A binder for this site on the BlaI/MecI/CopY family transcriptional regulator from Enterococcus sp. HY326 has to deal with mixed chemistry. Greasy side chains on helices and strands lie beside lysine, arginine and asparagine, so covering the nonpolar surface also means accommodating charged and polar groups. All structures and binding outcomes here are computed predictions, and none comes from an assay.

Target sequence: MDRLTKRERQILEVFWRTNQPLSIADVIEQDPDLNKNTVAAVVKKLFVNNLLEIGGIGYNKTALTRQYLPTISEEQFIAQEMSQDSLSKLVTNFIDTTKDMESLNELEKQILERKKLIKKDRN

Starting binder, a 90-residue helical minibinder: DEEEERREQFFELLELFYRFAKAAIRIAEARGASEEDLRELLEEVDDGFDEVFEAVEENPDLDAEELLKVIEKAARRITKVLRRILKRNQ

This is the structural model for those sequences.
Amino acid sequence: MDRLTKRERQILEVFWRTNQPLSIADVIEQDPDLNKNTVAAVVKKLFVNNLLEIGGIGYNKTALTRQYLPTISEEQFIAQEMSQDSLSKLVTNFIDTTKDMESLNELEKQILERKKLIKKDRN
Amino acid sequence: DEEEERREQFFELLELFYRFAKAAIRIAEARGASEEDLRELLEEVDDGFDEVFEAVEENPDLDAEELLKVIEKAARRITKVLRRILKRNQ
């Protein structure tokens, strides 16, 4: 799962904050500084990466429009990011500070065990 | 009036397409489509919605029969992608 840019995160946060189906026009109403073409491109990227889903058909005034909902909660997304960042920091700090082979072998075992769990979940 | 009635007709047709697309995605997920296969389907769904909504937005004289033809064309492309995914995941 690729990390989101700052702008992509900003737009996804609008969907989490509002907690109802939103169109691209609705997103711009929430953050008027956002450019329509930018929002459209980001929403497309979020949709094809399954971070947004179509949530229905609605109206923006009298115009029919598609509406979106997030596929995961903000809490789930943050937990995924924090777990990856925390693991990366722990591994980096451990490698930088350890000078003996027994400590490195134990870390290698822990990495291998976590890789097995990740592979099993993806299957 | 006639404009409001046309708008309600269009809403019903767009809702049908939405339910069709949602069903296609659910079928792919239930049949174990890979992350890459699901992305391929979602790209086709997104293209289909773009085409359908562009027709509505850019053609003030569009009628319901013409809209349904656009929807049918988009739905056929989505179905073709879904069938390909299901064959790969047998």

Substitutions are always in the binder, and target residues are labelled as such. Each mutant is built on the incumbent, the best design so far, and compared with it.

## Mutant 1: R39I+F49D+F53W

All three positions are on binder helix 2. R39 hydrogen-bonds to target N49, F49 lies against target I54 and R66, and F53 covers target I57, L64, T65 and R66. Bearing these substitutions, the binder is predicted to bind much less strongly, and no reliable complex emerges. A carboxylate in place of a packing ring is a plausible cause, though the lost hydrogen bond or the bulky tryptophan could also contribute.

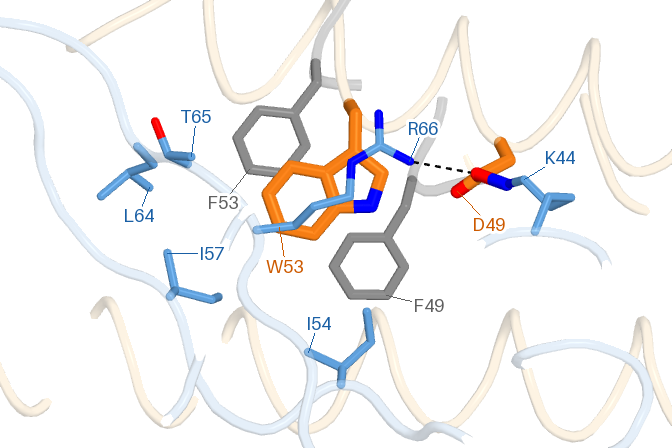
F53W and F49D near target K44, I54, I57, L64, T65 and R66, with old side chains in gray, new ones in orange and target residues in blue. Each close-up shows one of several predicted models, with close polar atoms joined by dashes; the discussion ignores those that don't recur across predictions.

## Mutant 2: F10M+L42K+D50T

F10, on helix 1, grazes target L64. On helix 2, L42 rests on target F47, V48 and N50, and D50 forms a salt bridge with target R66. This variant is predicted to be by far the weaker binder, and its placement is uncertain. Putting a charge on a largely greasy patch while removing an ion pair could well explain that.

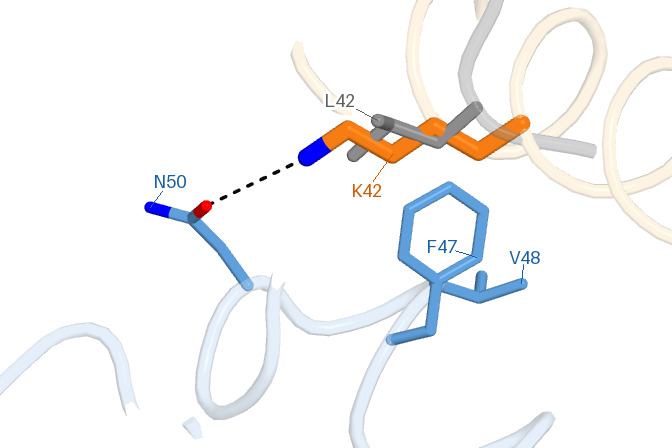
L42K beside target F47, V48 and N50.

## Mutant 3: R7A+Y18M+F53Y

On helix 1, R7 lies against target Y59 and T62, and Y18 runs along target I54 through I57. F53 covers the patch around target L64. The combination is predicted to be highly detrimental to binding, leaving no dependable pose. Alanine gives up reach, methionine gives up a ring and tyrosine adds a hydroxyl near nonpolar surface, but their effects cannot be separated.

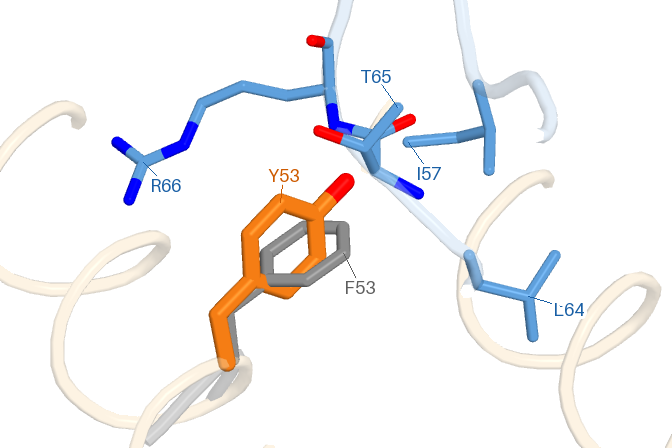
F53Y, laid onto the earlier design's pose, with target I57, L64, T65 and R66.

## Mutant 4: L38Q+F49V

L38, on helix 2, only brushes target N50, while F49 contacts target I54 and R66. Set against the incumbent, this mutant's predicted binding is far inferior, with no convincing docked arrangement. Valine may be too short to replace the ring, although the polar glutamine could share the blame.

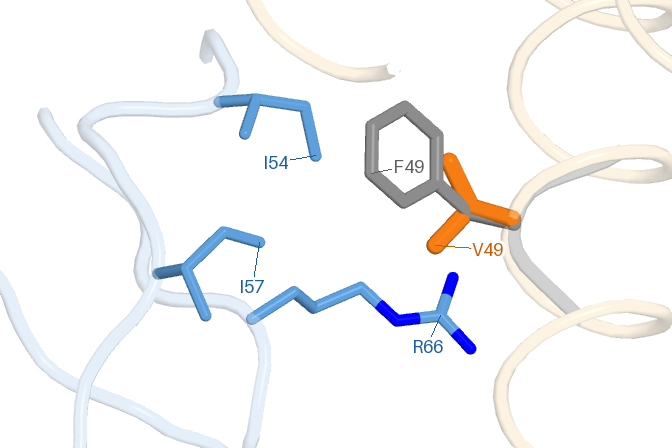
F49V, laid onto the earlier design's pose, with target I54, I57 and R66.

## Mutant 5: D46S

D46, on helix 2, forms salt bridges with target K44 and R66 and sits against target F47. With serine here, the binder is predicted to bind much more strongly, and D46S becomes the incumbent.

S46 keeps the contact with target F47, and binder D50 now pairs with target K44 as well as R66. A carboxylate pressed against an aromatic ring, and crowded by binder D47 and D50, probably costs more than its salt bridges return. Serine would relieve that while the neighbouring acids look after the positive charges.

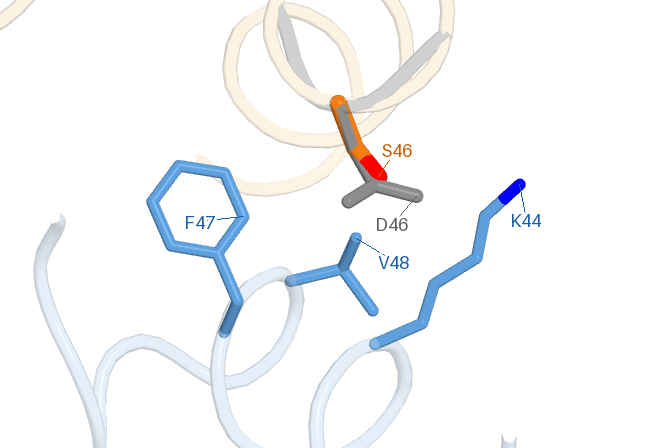
D46S with target K44, F47 and V48, the old binder laid onto the new pose.

## Mutant 6: K22R

K22, on helix 1, has no persistent contact with the target. The K22R variant is predicted to be a much weaker binder than the incumbent. Arginine finds no stable partner either, while binder L16, I27 and L68 pick up target Q110, L104 and I111, respectively. These contacts do not explain the loss.

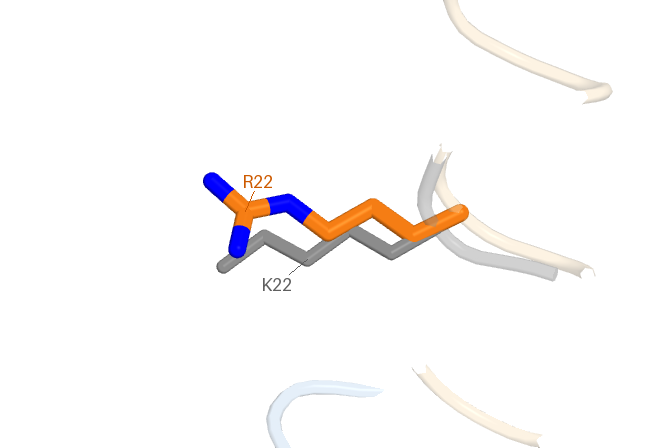
K22R, with no target residue close enough to be drawn.

## Mutant 7: R39M+L82Y

R39 hydrogen-bonds to target N49, whereas L82, on helix 3, makes no lasting target contact. Together the substitutions are predicted to be severely detrimental, and the binder has no well-defined position. Methionine cannot replace arginine's hydrogen bond, but tyrosine might equally disturb the binder's own packing.

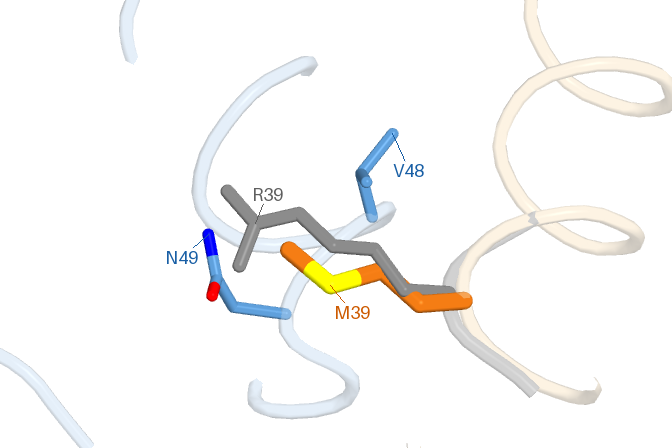
R39M near target V48 and N49.

## Mutant 8: Y18L+E29K+E58D

Y18 lies along target I54, G55, G56 and I57. E29, on helix 1, just reaches target N50, and E58, on helix 2, has no regular target partner. Compared with the incumbent, predicted binding is superior, so all three substitutions join D46S.

L18 retains target I54, G56 and I57, K29 hydrogen-bonds to target N50, and D58 stays out of contact. Binder E15 now meets target I57, and binder L16 meets target Q110 and I111. Leucine appears sufficient for this strand surface and the new hydrogen bond may help, but no single substitution can be credited.

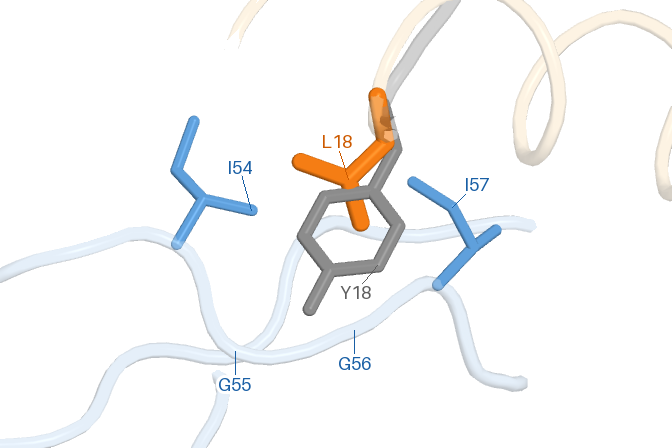
Y18L against target I54, G55, G56 and I57.

## Mutant 9: L14E+V45A

L14, on helix 1, nestles against target I57 and L64, and V45, on helix 2, touches target F47. Carrying this pair, the binder is predicted to bind far less strongly, and the complex cannot be modelled with confidence. Both changes weaken nonpolar packing, and a glutamate between aliphatic side chains is likely to be especially costly.

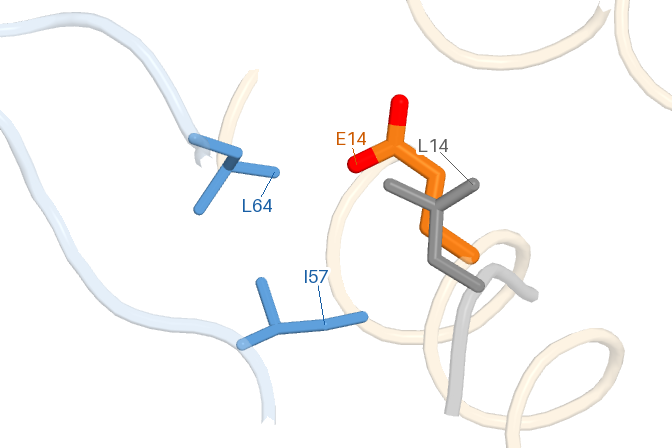
L14E beside target I57 and L64.

## Mutant 10: K22L

In the current incumbent, K22 skims target I54 and G55. The leucine variant is predicted to be the weaker binder. L22 only grazes target I54, and binder I71 loses its contact with target I111. Since arginine also fares badly, positive charge alone does not seem to account for the preference for lysine, and the contacts offer no clear reason.

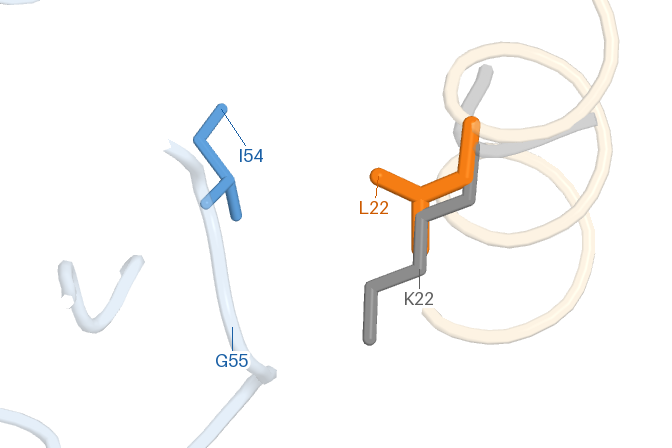
K22L near target I54 and G55.

## Mutant 11: L16Y+D50S

L16, on helix 1, contacts target Q110 and I111, and D50 bridges target K44 and R66. Applied to the incumbent, the pair is predicted to be strongly detrimental.

Y16 extends to target R114, but S50 is left with only a faint touch on target R66. Binder E43 takes up a salt bridge with target K44, while binder E15 and F20 lose target I57 and L107, respectively. Removing the acid at 50 is a likely cause, though tyrosine's effect is not isolated.

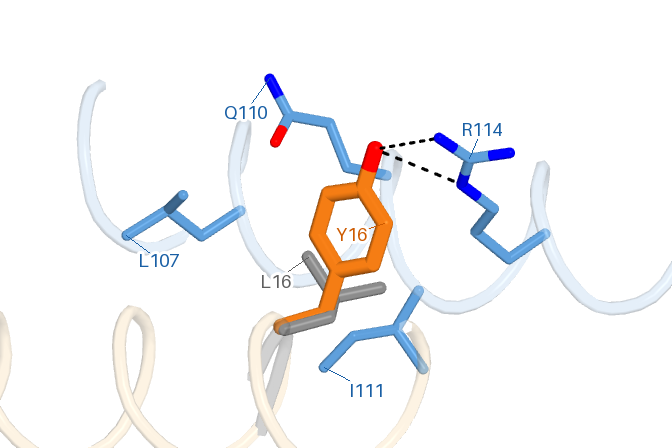
L16Y with target L107, Q110, I111 and R114.

## Mutant 12: D50E

This substitution lengthens the acid that pairs with target K44 and R66. Against the incumbent, its predicted binding is far inferior. E50 hardly reaches either partner, and binder L18 and L86 lose target I57 and M101, respectively. The charge is unchanged, so geometry probably matters: aspartate seems to hold the carboxylate where the target's basic groups can use it.

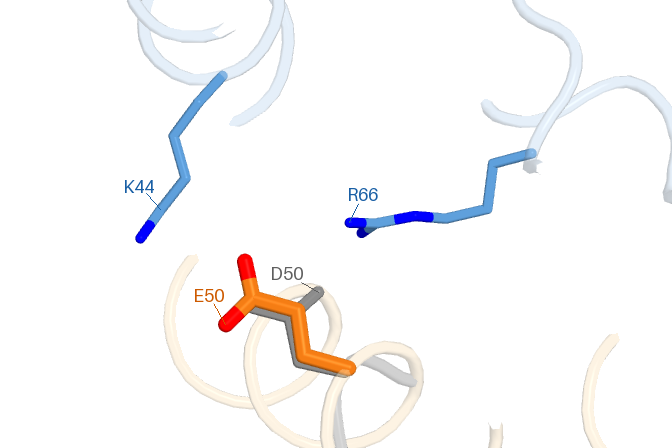
D50E with target K44 and R66, the old binder laid onto the new pose.

## Mutant 13: E15A+A30T

On helix 1, E15 leans on target I57 and A30 on target I95. With these substitutions, the binder is expected to bind much less strongly. A15 scarcely touches target I57, T30 has no consistent contact, and binder L18 also loses target I57. Thinner coverage of that isoleucine may be responsible, or the branched threonine may sit poorly in the helix.

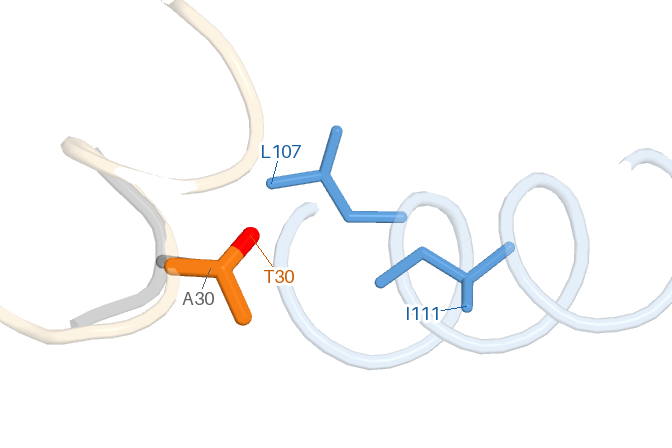
A30T with target L107 and I111, the old binder laid onto the new pose.

## Mutant 14: R31K+F53A+D63Y

R31, on helix 1, packs against and hydrogen-bonds to target T97. F53 covers target I57, L64, T65 and R66, and the loop residue D63 pairs with target R122. This variant is predicted to be much the weaker binder, with no trustworthy pose. Deleting the phenyl ring probably leaves a gap, although the polar contacts altered alongside it may matter too.

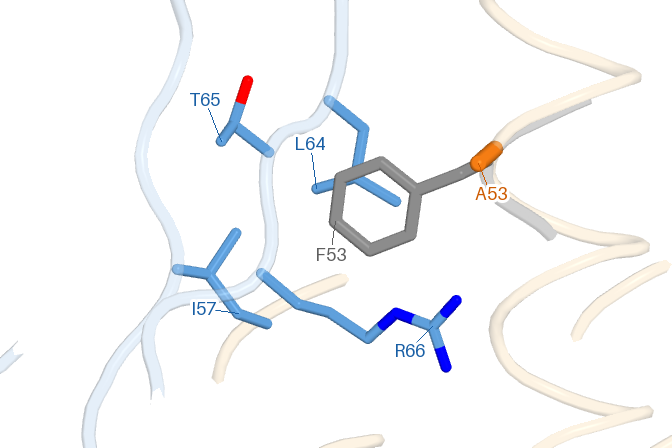
F53A with target I57, L64, T65 and R66.

## Mutant 15: L16A+E43S

L16 rests on target Q110 and I111, and E43, on helix 2, on target V48. Here the substitutions are predicted to be beneficial, and both pass into the incumbent.

The pose shifts. A16 has no steady contact, S43 still meets target V48, and binder S46 gains a hydrogen bond to target K44. Binder L13 releases target R114 and I118, and binder F20 releases target L104. Those contacts near the target's C-terminus thus look dispensable, and the smaller side chains may let helix 2 seat better, though which one matters is unresolved.

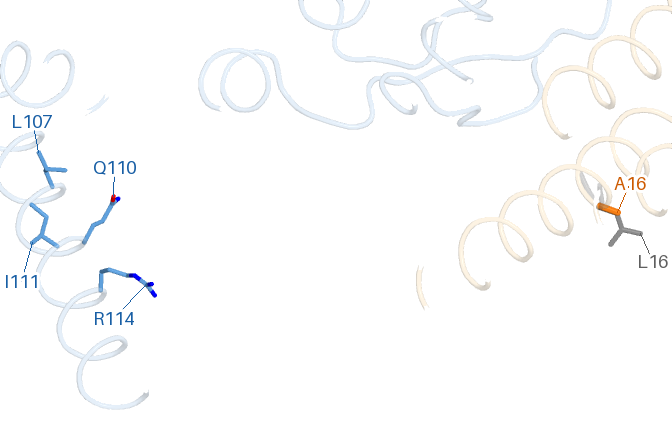
L16A with target L107, Q110, I111 and R114.

## Mutant 16: R7Q+R39E

R7 lies on target Y59 and T62, while R39 contacts target V48 and hydrogen-bonds to target N49. Next to the incumbent, predicted binding is inferior. Q7 hydrogen-bonds to the backbone of target T62, and E39 keeps target V48 but loses N49. The bond from binder S46 to target K44 also disappears. The new hydrogen bond apparently does not make up for what the arginines provide.

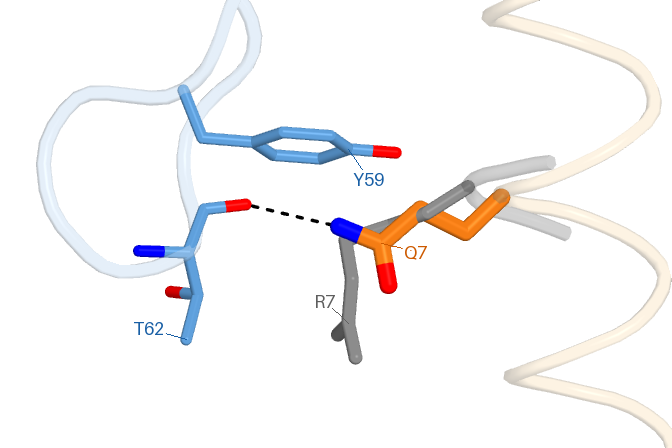
R7Q beside target Y59 and T62.

## Mutant 17: L38A+S43G+F53L

L38 now packs against target N50, S43 against target V48, and F53 against target I57, L64, T65 and R66. Bearing these smaller residues, the binder is predicted to bind less strongly.

A38 loses contact, G43 only brushes target V48, and L53 keeps just target L64 and R66. Binder E15 gains a hydrogen bond to the backbone of target I57, but binder S46 and D50 lose their bonds to target K44. Reduced packing, perhaps compounded by glycine's flexibility, probably loosens helix 2.

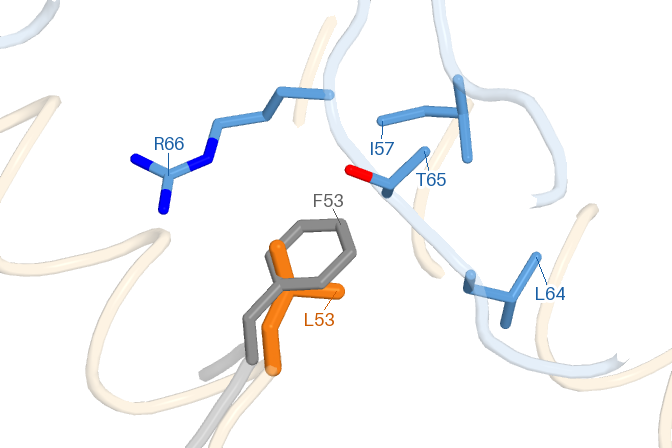
F53L with target I57, L64, T65 and R66.

## What the predictions favor

The best design overall is mutant 15, carrying L16A+Y18L+E29K+E43S+D46S+E58D. It is predicted to bind far more strongly than the starting binder, and its interface is modelled with confidence.

Final sequence: DEEEERREQFFELLEAFLRFAKAAIRIAKARGASEEDLRELLSEVSDGFDEVFEAVEDNPDLDAEELLKVIEKAARRITKVLRRILKRNQ

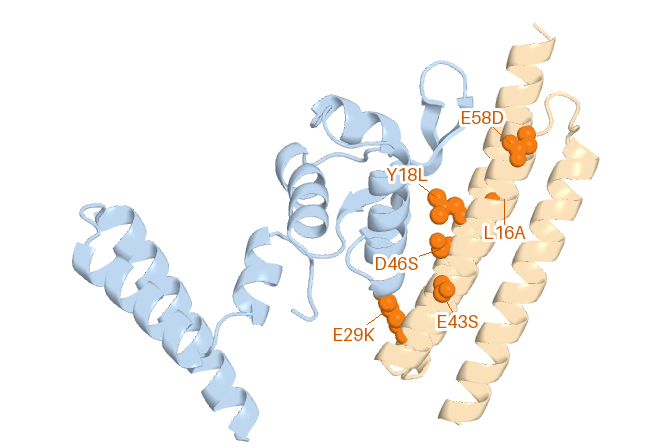
The whole final complex, with the target in pale blue, the binder in pale orange and side chains that differ from the start as orange spheres.

The predictions favor nonpolar cover for target I54, I57 and L64, supplied by binder F11, L14, L18, F49 and F53, with E15 alongside and R7 reaching target Y59 and T62. Around target F47, V48, N49 and N50, they favor aliphatic side chains at binder 38, 42 and 45, serine at 43 and a hydrogen-bonding arginine at 39. Most of these preferences rest on combined substitutions or on contacts alone, so they are tentative.

The firmest evidence concerns target K44 and R66. Here the predictions favor a small, neutral serine at binder 46 and aspartate rather than glutamate at 50, with binder D47 also pairing with target K44. Lysine is preferred at binder 22, for reasons that remain unclear. The things to avoid are an aspartate crowded against target F47, a longer or uncharged side chain at binder 50 and, less certainly, charges at binder 14, 42 or 49 or any replacement of the phenylalanines at 49 and 53.